# Shaping a minibinder against an EFTu/EF1A C-terminal domain protein

The target is a Streptomyces protein containing a translation elongation factor EFTu/EF1A C-terminal domain; the sequence here may cover just one domain. Its binding site spans several strands, neighboring loops and a stretch near the chain's end.

Target sequence: MNVGLLLHGAEAGEAERGQVLAAPGSIAAHAVFAADIALLSEDEGAAEVRTGGSLAFYVRAAAVRGVVTLPHGMDVLRPLHTATVTVALERPVALEESQAFAFRHQGRAAGSGTVTRLLRQFPGVSR

Starting minibinder, 63 residues: RLAGYPAVRTGRIIRVEVPRSVKTEEDYYRVIRRVLRALRREGLEVLEVAYDLEDLRVFIELQ

Here is the predicted structure of the unmutated complex.
């Protein structure tokens, strides 16, 4: 009588459910990441963005301010253009690679983006 | 300003500009160790340090 196999199937088939001992995303909060962003048109309210520019980011359900760093060699990102940038949020938020987000600049909708990469971490401070 | 490197703080994030001579991961670690030592001397607790090998920048999250 292979009774254990029947109950085992239910447990095994839902192993991801039973092995979720840590809440998903609870350790995935990030403040700094690389992203591809695109600005809206100037007519839509977008303005030029420069390194050090402060934007209001809308990531998942969070609204948080952050600072943009443009690639070396790029002095400015103009409306209707795209760039891969580094975003540094004022506080960590739950996010993942490929996370979509929107942002506002100077109180107006300015564009959207997608997280492309979480930056490398220096291991000397992680615990 | 921070361990001899230009740095800008916004909230709990510090962005450190590193010179073009910094190319390898070991080079970044040397810069980071110097910066962390300086921050520790100021009594600041660091939560996380992030960097990108191609951007000549180090981002430090305080808390």
């Amino acid at each position: 009588m292979n009774v254990g196999l029947l109950l085992h199937g239910a447990e095994a088939g839902e192993a991801e459910r039973g092995q979720v001992l840590a809440a998903p995303g609870s350790i995935a909060a990030h403040a700094v990441f690389a992203a591809d962003i695109a600005l809206l048109s100037e007519d839509e309210g977008a303005a030029e963005v420069r390194t050090g520019g402060s934007l209001a980011f809308y990531v998942r359900a969070a609204a948080v301010r952050g600072v943009v760093t443009l690639p070396h060699g790029m002095d400015v990102l103009r409306p209707l253009h795209t760039a891969t940038v580094t975003v540094a949020l004022e506080r960590p938020v739950a996010l993942e690679e490929s996370q979509a987000f929107a942002f506002r600049h100077q109180g107006r909708a300015a564009g959207s983006g997608t997280v492309t990469r979480l930056l490398r971490q220096f291991p000397g401070v992680s615990r | 300003r921070l361990a001899g490197y230009p740095a800008v703080r916004t909230g709990r994030i510090i962005r450190v500009e590193v010179p073009r001579s910094v190319k390898t991961e070991e080079d970044y670690y040397r810069v980071i160790r110097r910066v962390l030592r300086a921050l520790r001397r100021e009594g600041l607790e660091v939560l996380e340090v992030a960097y990108d090998l191609e951007d000549l920048r180090v981002f430090i999250e305080l808390q």

Every structure here is a computed model of binder and target together, and every outcome is a prediction, not a measurement. Each mutant is made from the running best and compared with it. Substitutions are always in the binder, and target residues are marked as such.

## R57Q

Can glutamine replace arginine on binder strand 4?

Result: R57Q comes out behind in the prediction. R57 lies against target T69 and H72 and hydrogen-bonds to the backbone of target L70. Glutamine may lack the reach, but the mutant cannot be placed reliably.

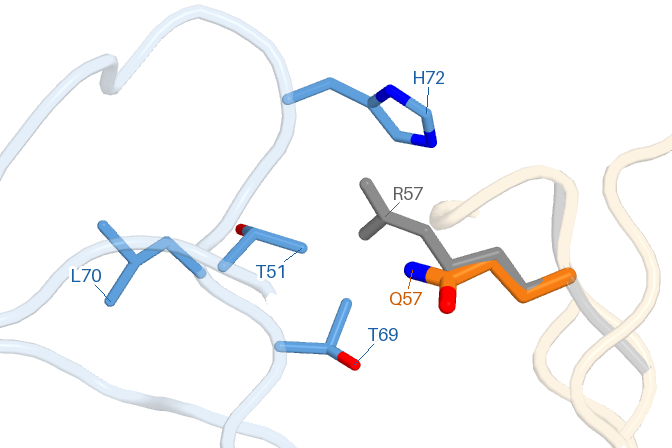
R57Q overlaid on the earlier pose near target T69, L70 and H72, with the old side chain gray, the new one orange and target residues blue. In every panel, a dashed line is a polar contact in that particular model; some don't hold up in repeat predictions, and the text doesn't count them.

## F59S

What happens when serine replaces phenylalanine on strand 4?

Result: F59S falls behind in the prediction. F59 covers target V32, T86, A88 and L119. The mutant's position is uncertain, but a small polar serine probably leaves this largely hydrophobic patch uncovered.

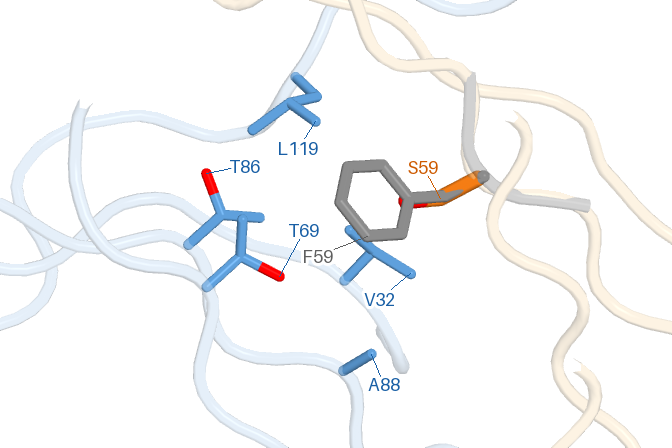
F59S overlaid on the earlier pose, beside target V32, T86, A88 and L119.

## L53P

How does proline fare in the loop after strand 3?

Result: L53P comes out ahead in the prediction and becomes the running best. Both residues touch target R120, while binder E25 loses its salt bridge to that arginine. The contacts do not explain the gain; proline may steady the turn.

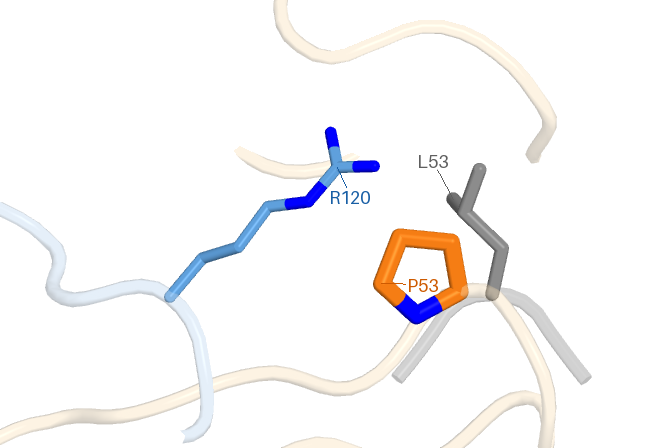
L53P beside target R120.

## E25D

Does the length of this acidic side chain on helix 1 matter?

Result: The prediction puts E25D ahead, and it is carried forward. E25 has no lasting target contact in the running best, whereas D25 forms a salt bridge with target R120. The shorter side chain may position the charge better in this setting.

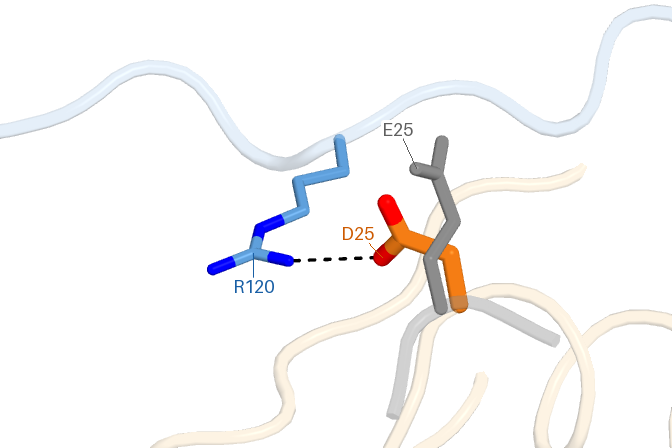
E25D beside target R120.

## E17D

What does the same shortening do on strand 2?

Result: E17D comes out behind in the prediction and is dropped. E17 grazes target H72, but D17 makes no stable contact, and binder A50 loses touch with target V32. These small losses may account for the difference.

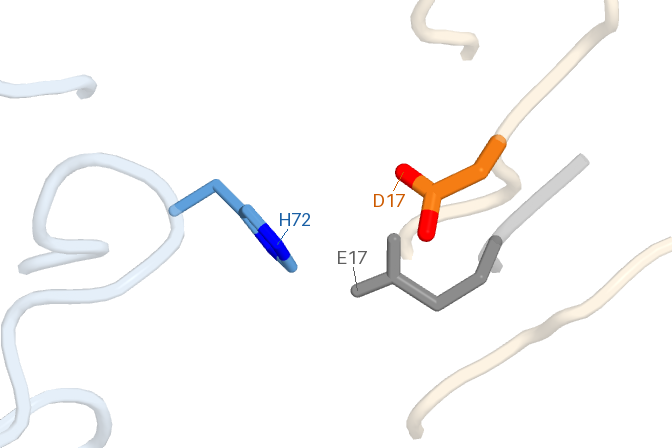
E17D near target H72.

## A50S/F59W

How do serine on strand 3 and tryptophan on strand 4 fare together?

Result: A50S/F59W moves ahead in the prediction, and both substitutions are kept. W59 retains phenylalanine's contacts with target V32, T86 and L119 and adds target T69 and A88. Position 50 keeps target L119 but loses target V32.

Elsewhere, binder D55 gains a hydrogen bond to target T86, and binder T10 leaves target V67. The larger ring plausibly covers the patch better, though neither substitution is tested alone.

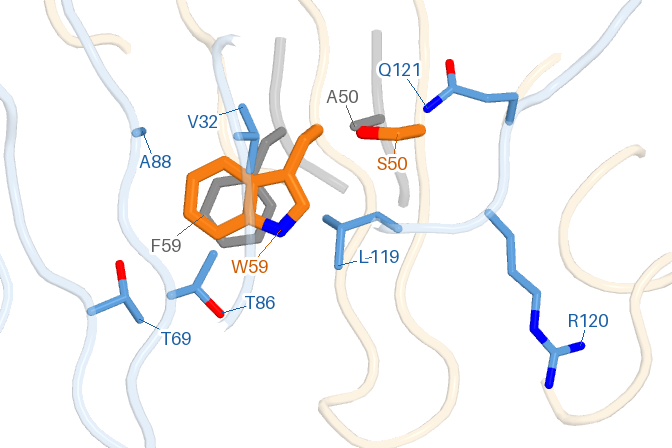
A50S/F59W among target V32, T69, T86, A88 and L119.

## Y29E

Can glutamate take the place of tyrosine on helix 1?

Result: Y29E lands far behind in the prediction. Y29 rests against target F122 and P123, while E29 reaches only the phenylalanine. A charge probably suits these nonpolar rings poorly, and new contacts from binder R33 and E48 do not compensate.

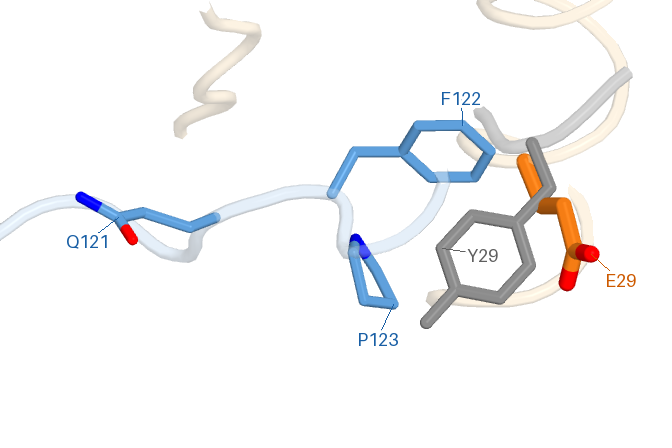
Y29E beside target Q121, F122 and P123.

## Y51Q

What follows from exchanging tyrosine for glutamine on strand 3?

Result: In the prediction, Y51Q comes out far behind. Y51 pairs backbone to backbone with target R120 and lies against target R120 and Q121. No dependable complex emerges for the mutant; a flexible polar side chain may support this pairing poorly.

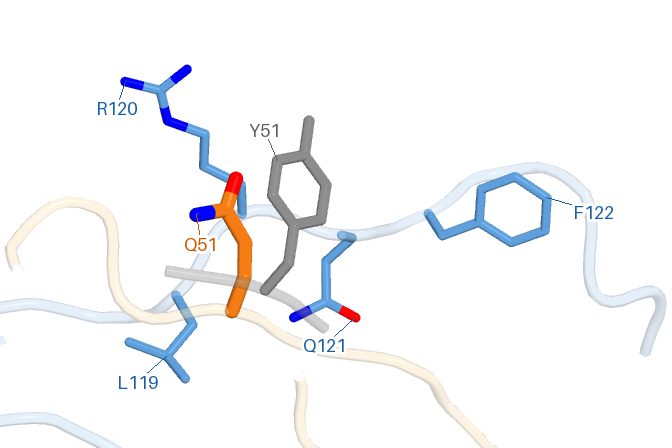
Y51Q overlaid on the earlier pose, near target R120, Q121 and F122.

## S50E

How does a negative charge fare one position earlier?

Result: S50E falls far behind in the prediction. S50 sits against target L119, where glutamate would probably crowd a charge against a hydrophobic surface. This remains an inference, since the mutant's placement is unresolved.

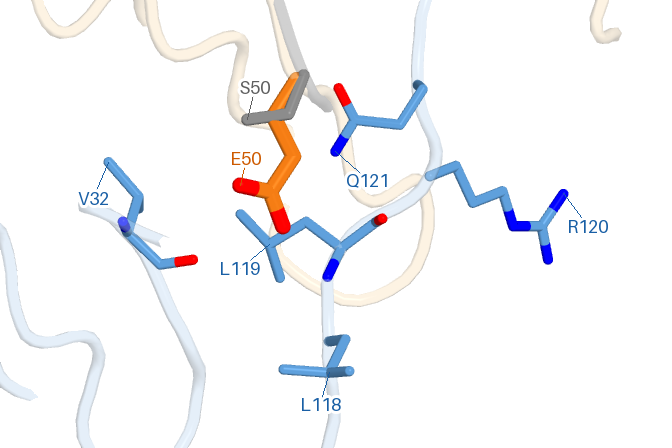
S50E overlaid on the earlier pose, near target V32 and L119.

## D52Q

What does a neutral amide do at the end of strand 3?

Result: D52Q comes out behind in the prediction. Q52 touches target R117 and L119 but lacks aspartate's salt bridge to the arginine. Binder E54 loses its own bridge there too. Although hydrogen bonds appear elsewhere, charge pairing seems to matter here.

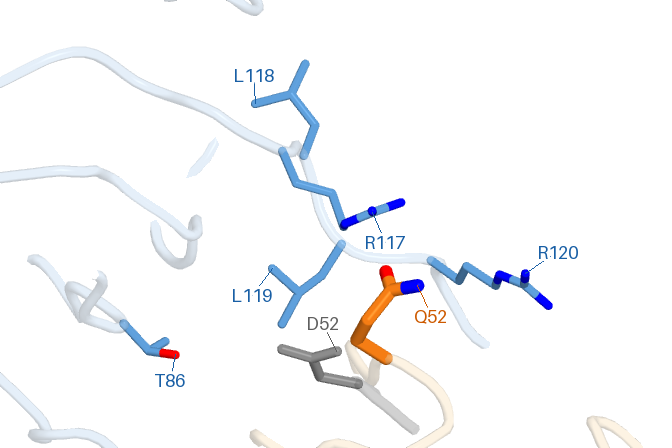
D52Q beside target R117 and L119.

## R57F

Can an aromatic ring serve in place of arginine on strand 4?

Result: The prediction leaves R57F far behind. F57 keeps contact with target T69 but loses target H72, and binder R15 and E54 also lose packing. Together with R57Q, this suggests that arginine's length or charge is useful.

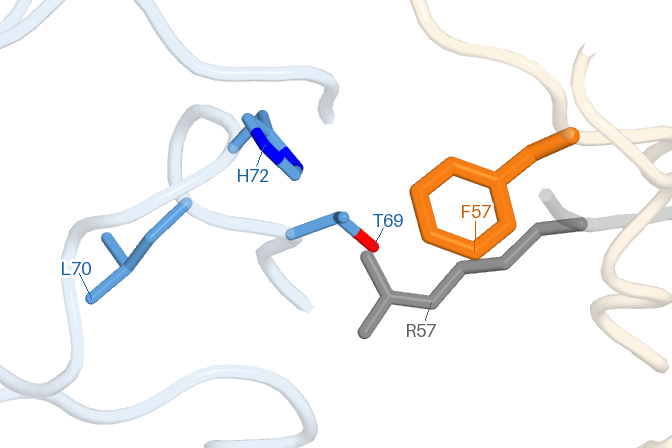
R57F beside target T69, L70 and H72.

## E61I

What happens when isoleucine replaces glutamate farther along strand 4?

Result: E61I comes out far ahead in the prediction and becomes the running best. E61 only brushes target A31 and P92, whereas I61 nestles against target A31, V32 and E90. Binder T10 and I13 gain contacts, while binder R15, E54 and D55 lose some. Isoleucine favors strands and probably fits this partly nonpolar surface better than an acid close to target E90.

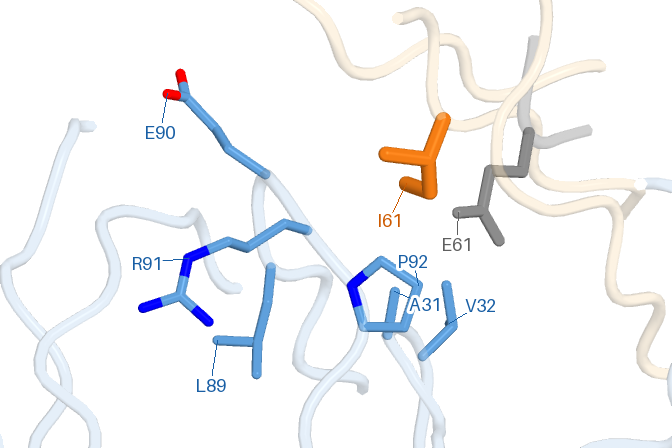
E61I among target A31, V32, E90 and P92.

## I13L/S50Y/W59I

What comes of redistributing bulk across strands 2, 3 and 4?

Result: I13L/S50Y/W59I ends up far behind in the prediction. L13 keeps target V67 and A88 but loses target L89 and E90. Y50 adds target Q121, while I59 retains only target V32 from tryptophan's broad footprint. Reduced coverage is a likely cause, though no single substitution can be blamed.

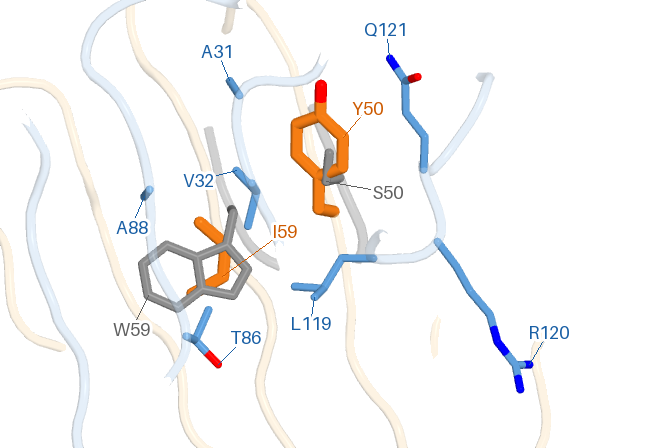
S50Y and W59I near target V32, T86, A88, L119 and Q121.

## I32M/V46W/P53K

How do one helix substitution and two loop substitutions combine?

Result: I32M/V46W/P53K comes out about level in the prediction and is not kept. M32 touches target F122 as isoleucine does, W46 merely skims target V125 where valine packs, and K53 loses proline's contact with target R120. New contacts from binder E48 and S50 may offset the losses.

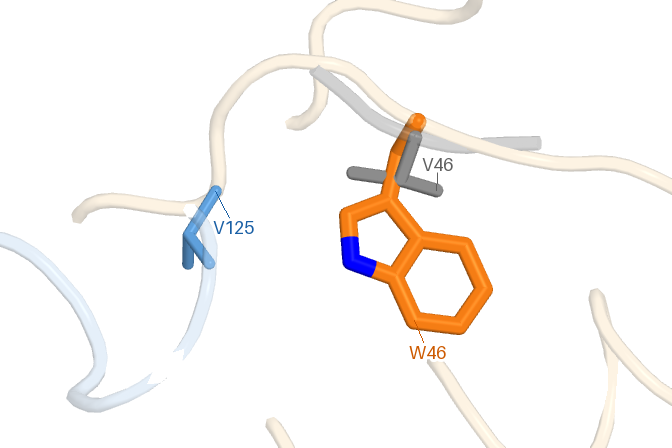
V46W beside target V125.

## R12K

Does the choice of positive residue matter in the loop before strand 2?

Result: R12K roughly ties in the prediction, so R12 stays. Lysine still touches target E90 but lacks arginine's salt bridge to it, suggesting that this bridge contributes little.

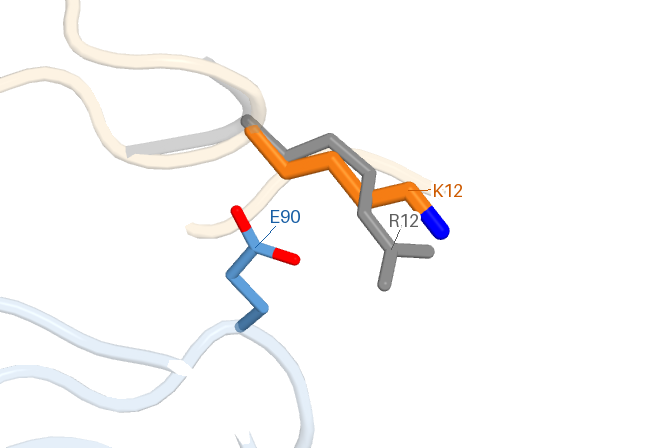
R12K beside target E90.

## R1S/E48N/D55N

What happens when three charged residues become neutral?

Result: R1S/E48N/D55N comes out ahead in the prediction, and all three are carried forward. On strand 3, N48 keeps the contact with target A31 and the hydrogen bond to target Q121. It trades target H30 for target P92 and loses a hydrogen bond to the backbone of target A31.

In the loops, position 1 stays clear of the target, and N55 lightly touches target R117 as well as target T86. Binder Y51 and E54 gain packing, while binder I61 loses target V32. The contacts single out no cause.

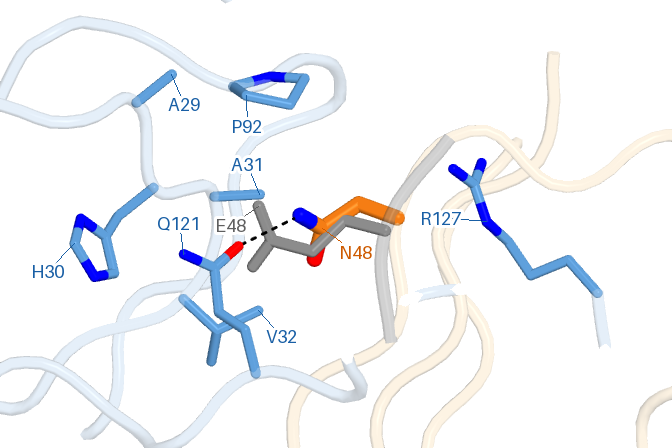
E48N among target H30, A31, P92 and Q121.

## D25E

How does glutamate at position 25 fare in this background?

Result: D25E finishes about even in the prediction, and D25 stays. The salt bridge to target R120 disappears with no clear cost, so aspartate's earlier advantage appears to depend on the surrounding design.

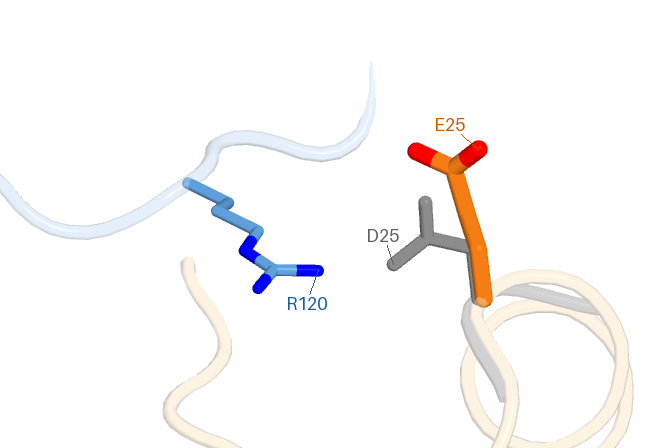
D25E near target R120.

## Y51L

Can leucine stand in for tyrosine on strand 3?

Result: The prediction places Y51L about level, and Y51 is retained. L51 preserves the backbone hydrogen bond with target R120 and exchanges target Q121 for target F122. Binder D52 loses its salt bridge and binder P53 its contact. Set beside Y51Q, this suggests that hydrophobic bulk matters more than the ring itself.

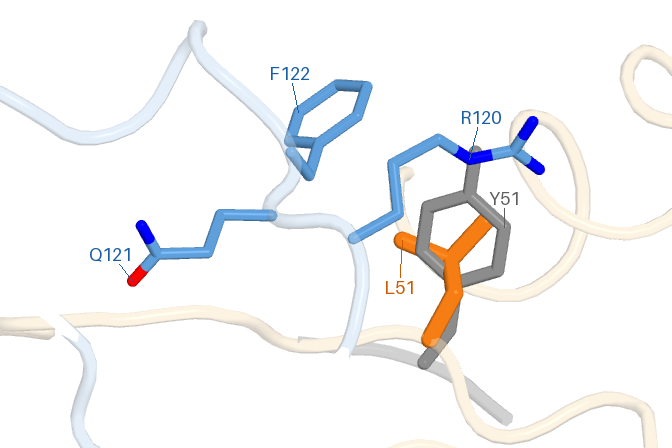
Y51L beside target R120, Q121 and F122.

## The overall best design

The best design carries R1S/E25D/E48N/A50S/L53P/D55N/F59W/E61I. It comes out far ahead of the start in the prediction, and its interface is modeled with confidence.

Final sequence: SLAGYPAVRTGRIIRVEVPRSVKTDEDYYRVIRRVLRALRREGLEVLNVSYDPENLRVWIILQ

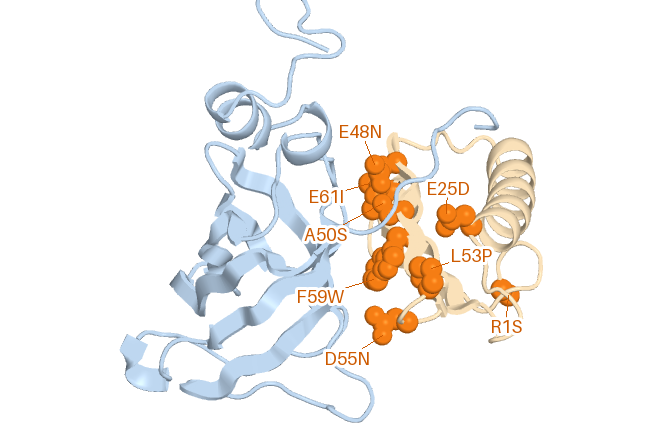
The final complex, with the target pale blue, the binder pale orange and side chains that differ from the start as orange spheres.

## What this target wants from a binder

The predictions favor a strand that pairs with the target's backbone, joining binder V49 and Y51 to target F122 and R120, with hydrophobic packing around it. Binder Y29, I32 and L36 gather around target F122, and position 51 accepts tyrosine or leucine. On the binder's sheet, the favored designs have a large aromatic at 59 over target V32, T86 and A88, isoleucines at 13 and 61, and a small residue at 50.

At the edges, the predictions favor aspartate at 52 facing target R117, and arginine at 57. Proline at 53 and aspartate at 25 help in some settings, while S1, N48 and N55 are supported only as a group.

They disfavor glutamate at 29, 50 or 61, glutamine at 51 or 52, and a small side chain at 59.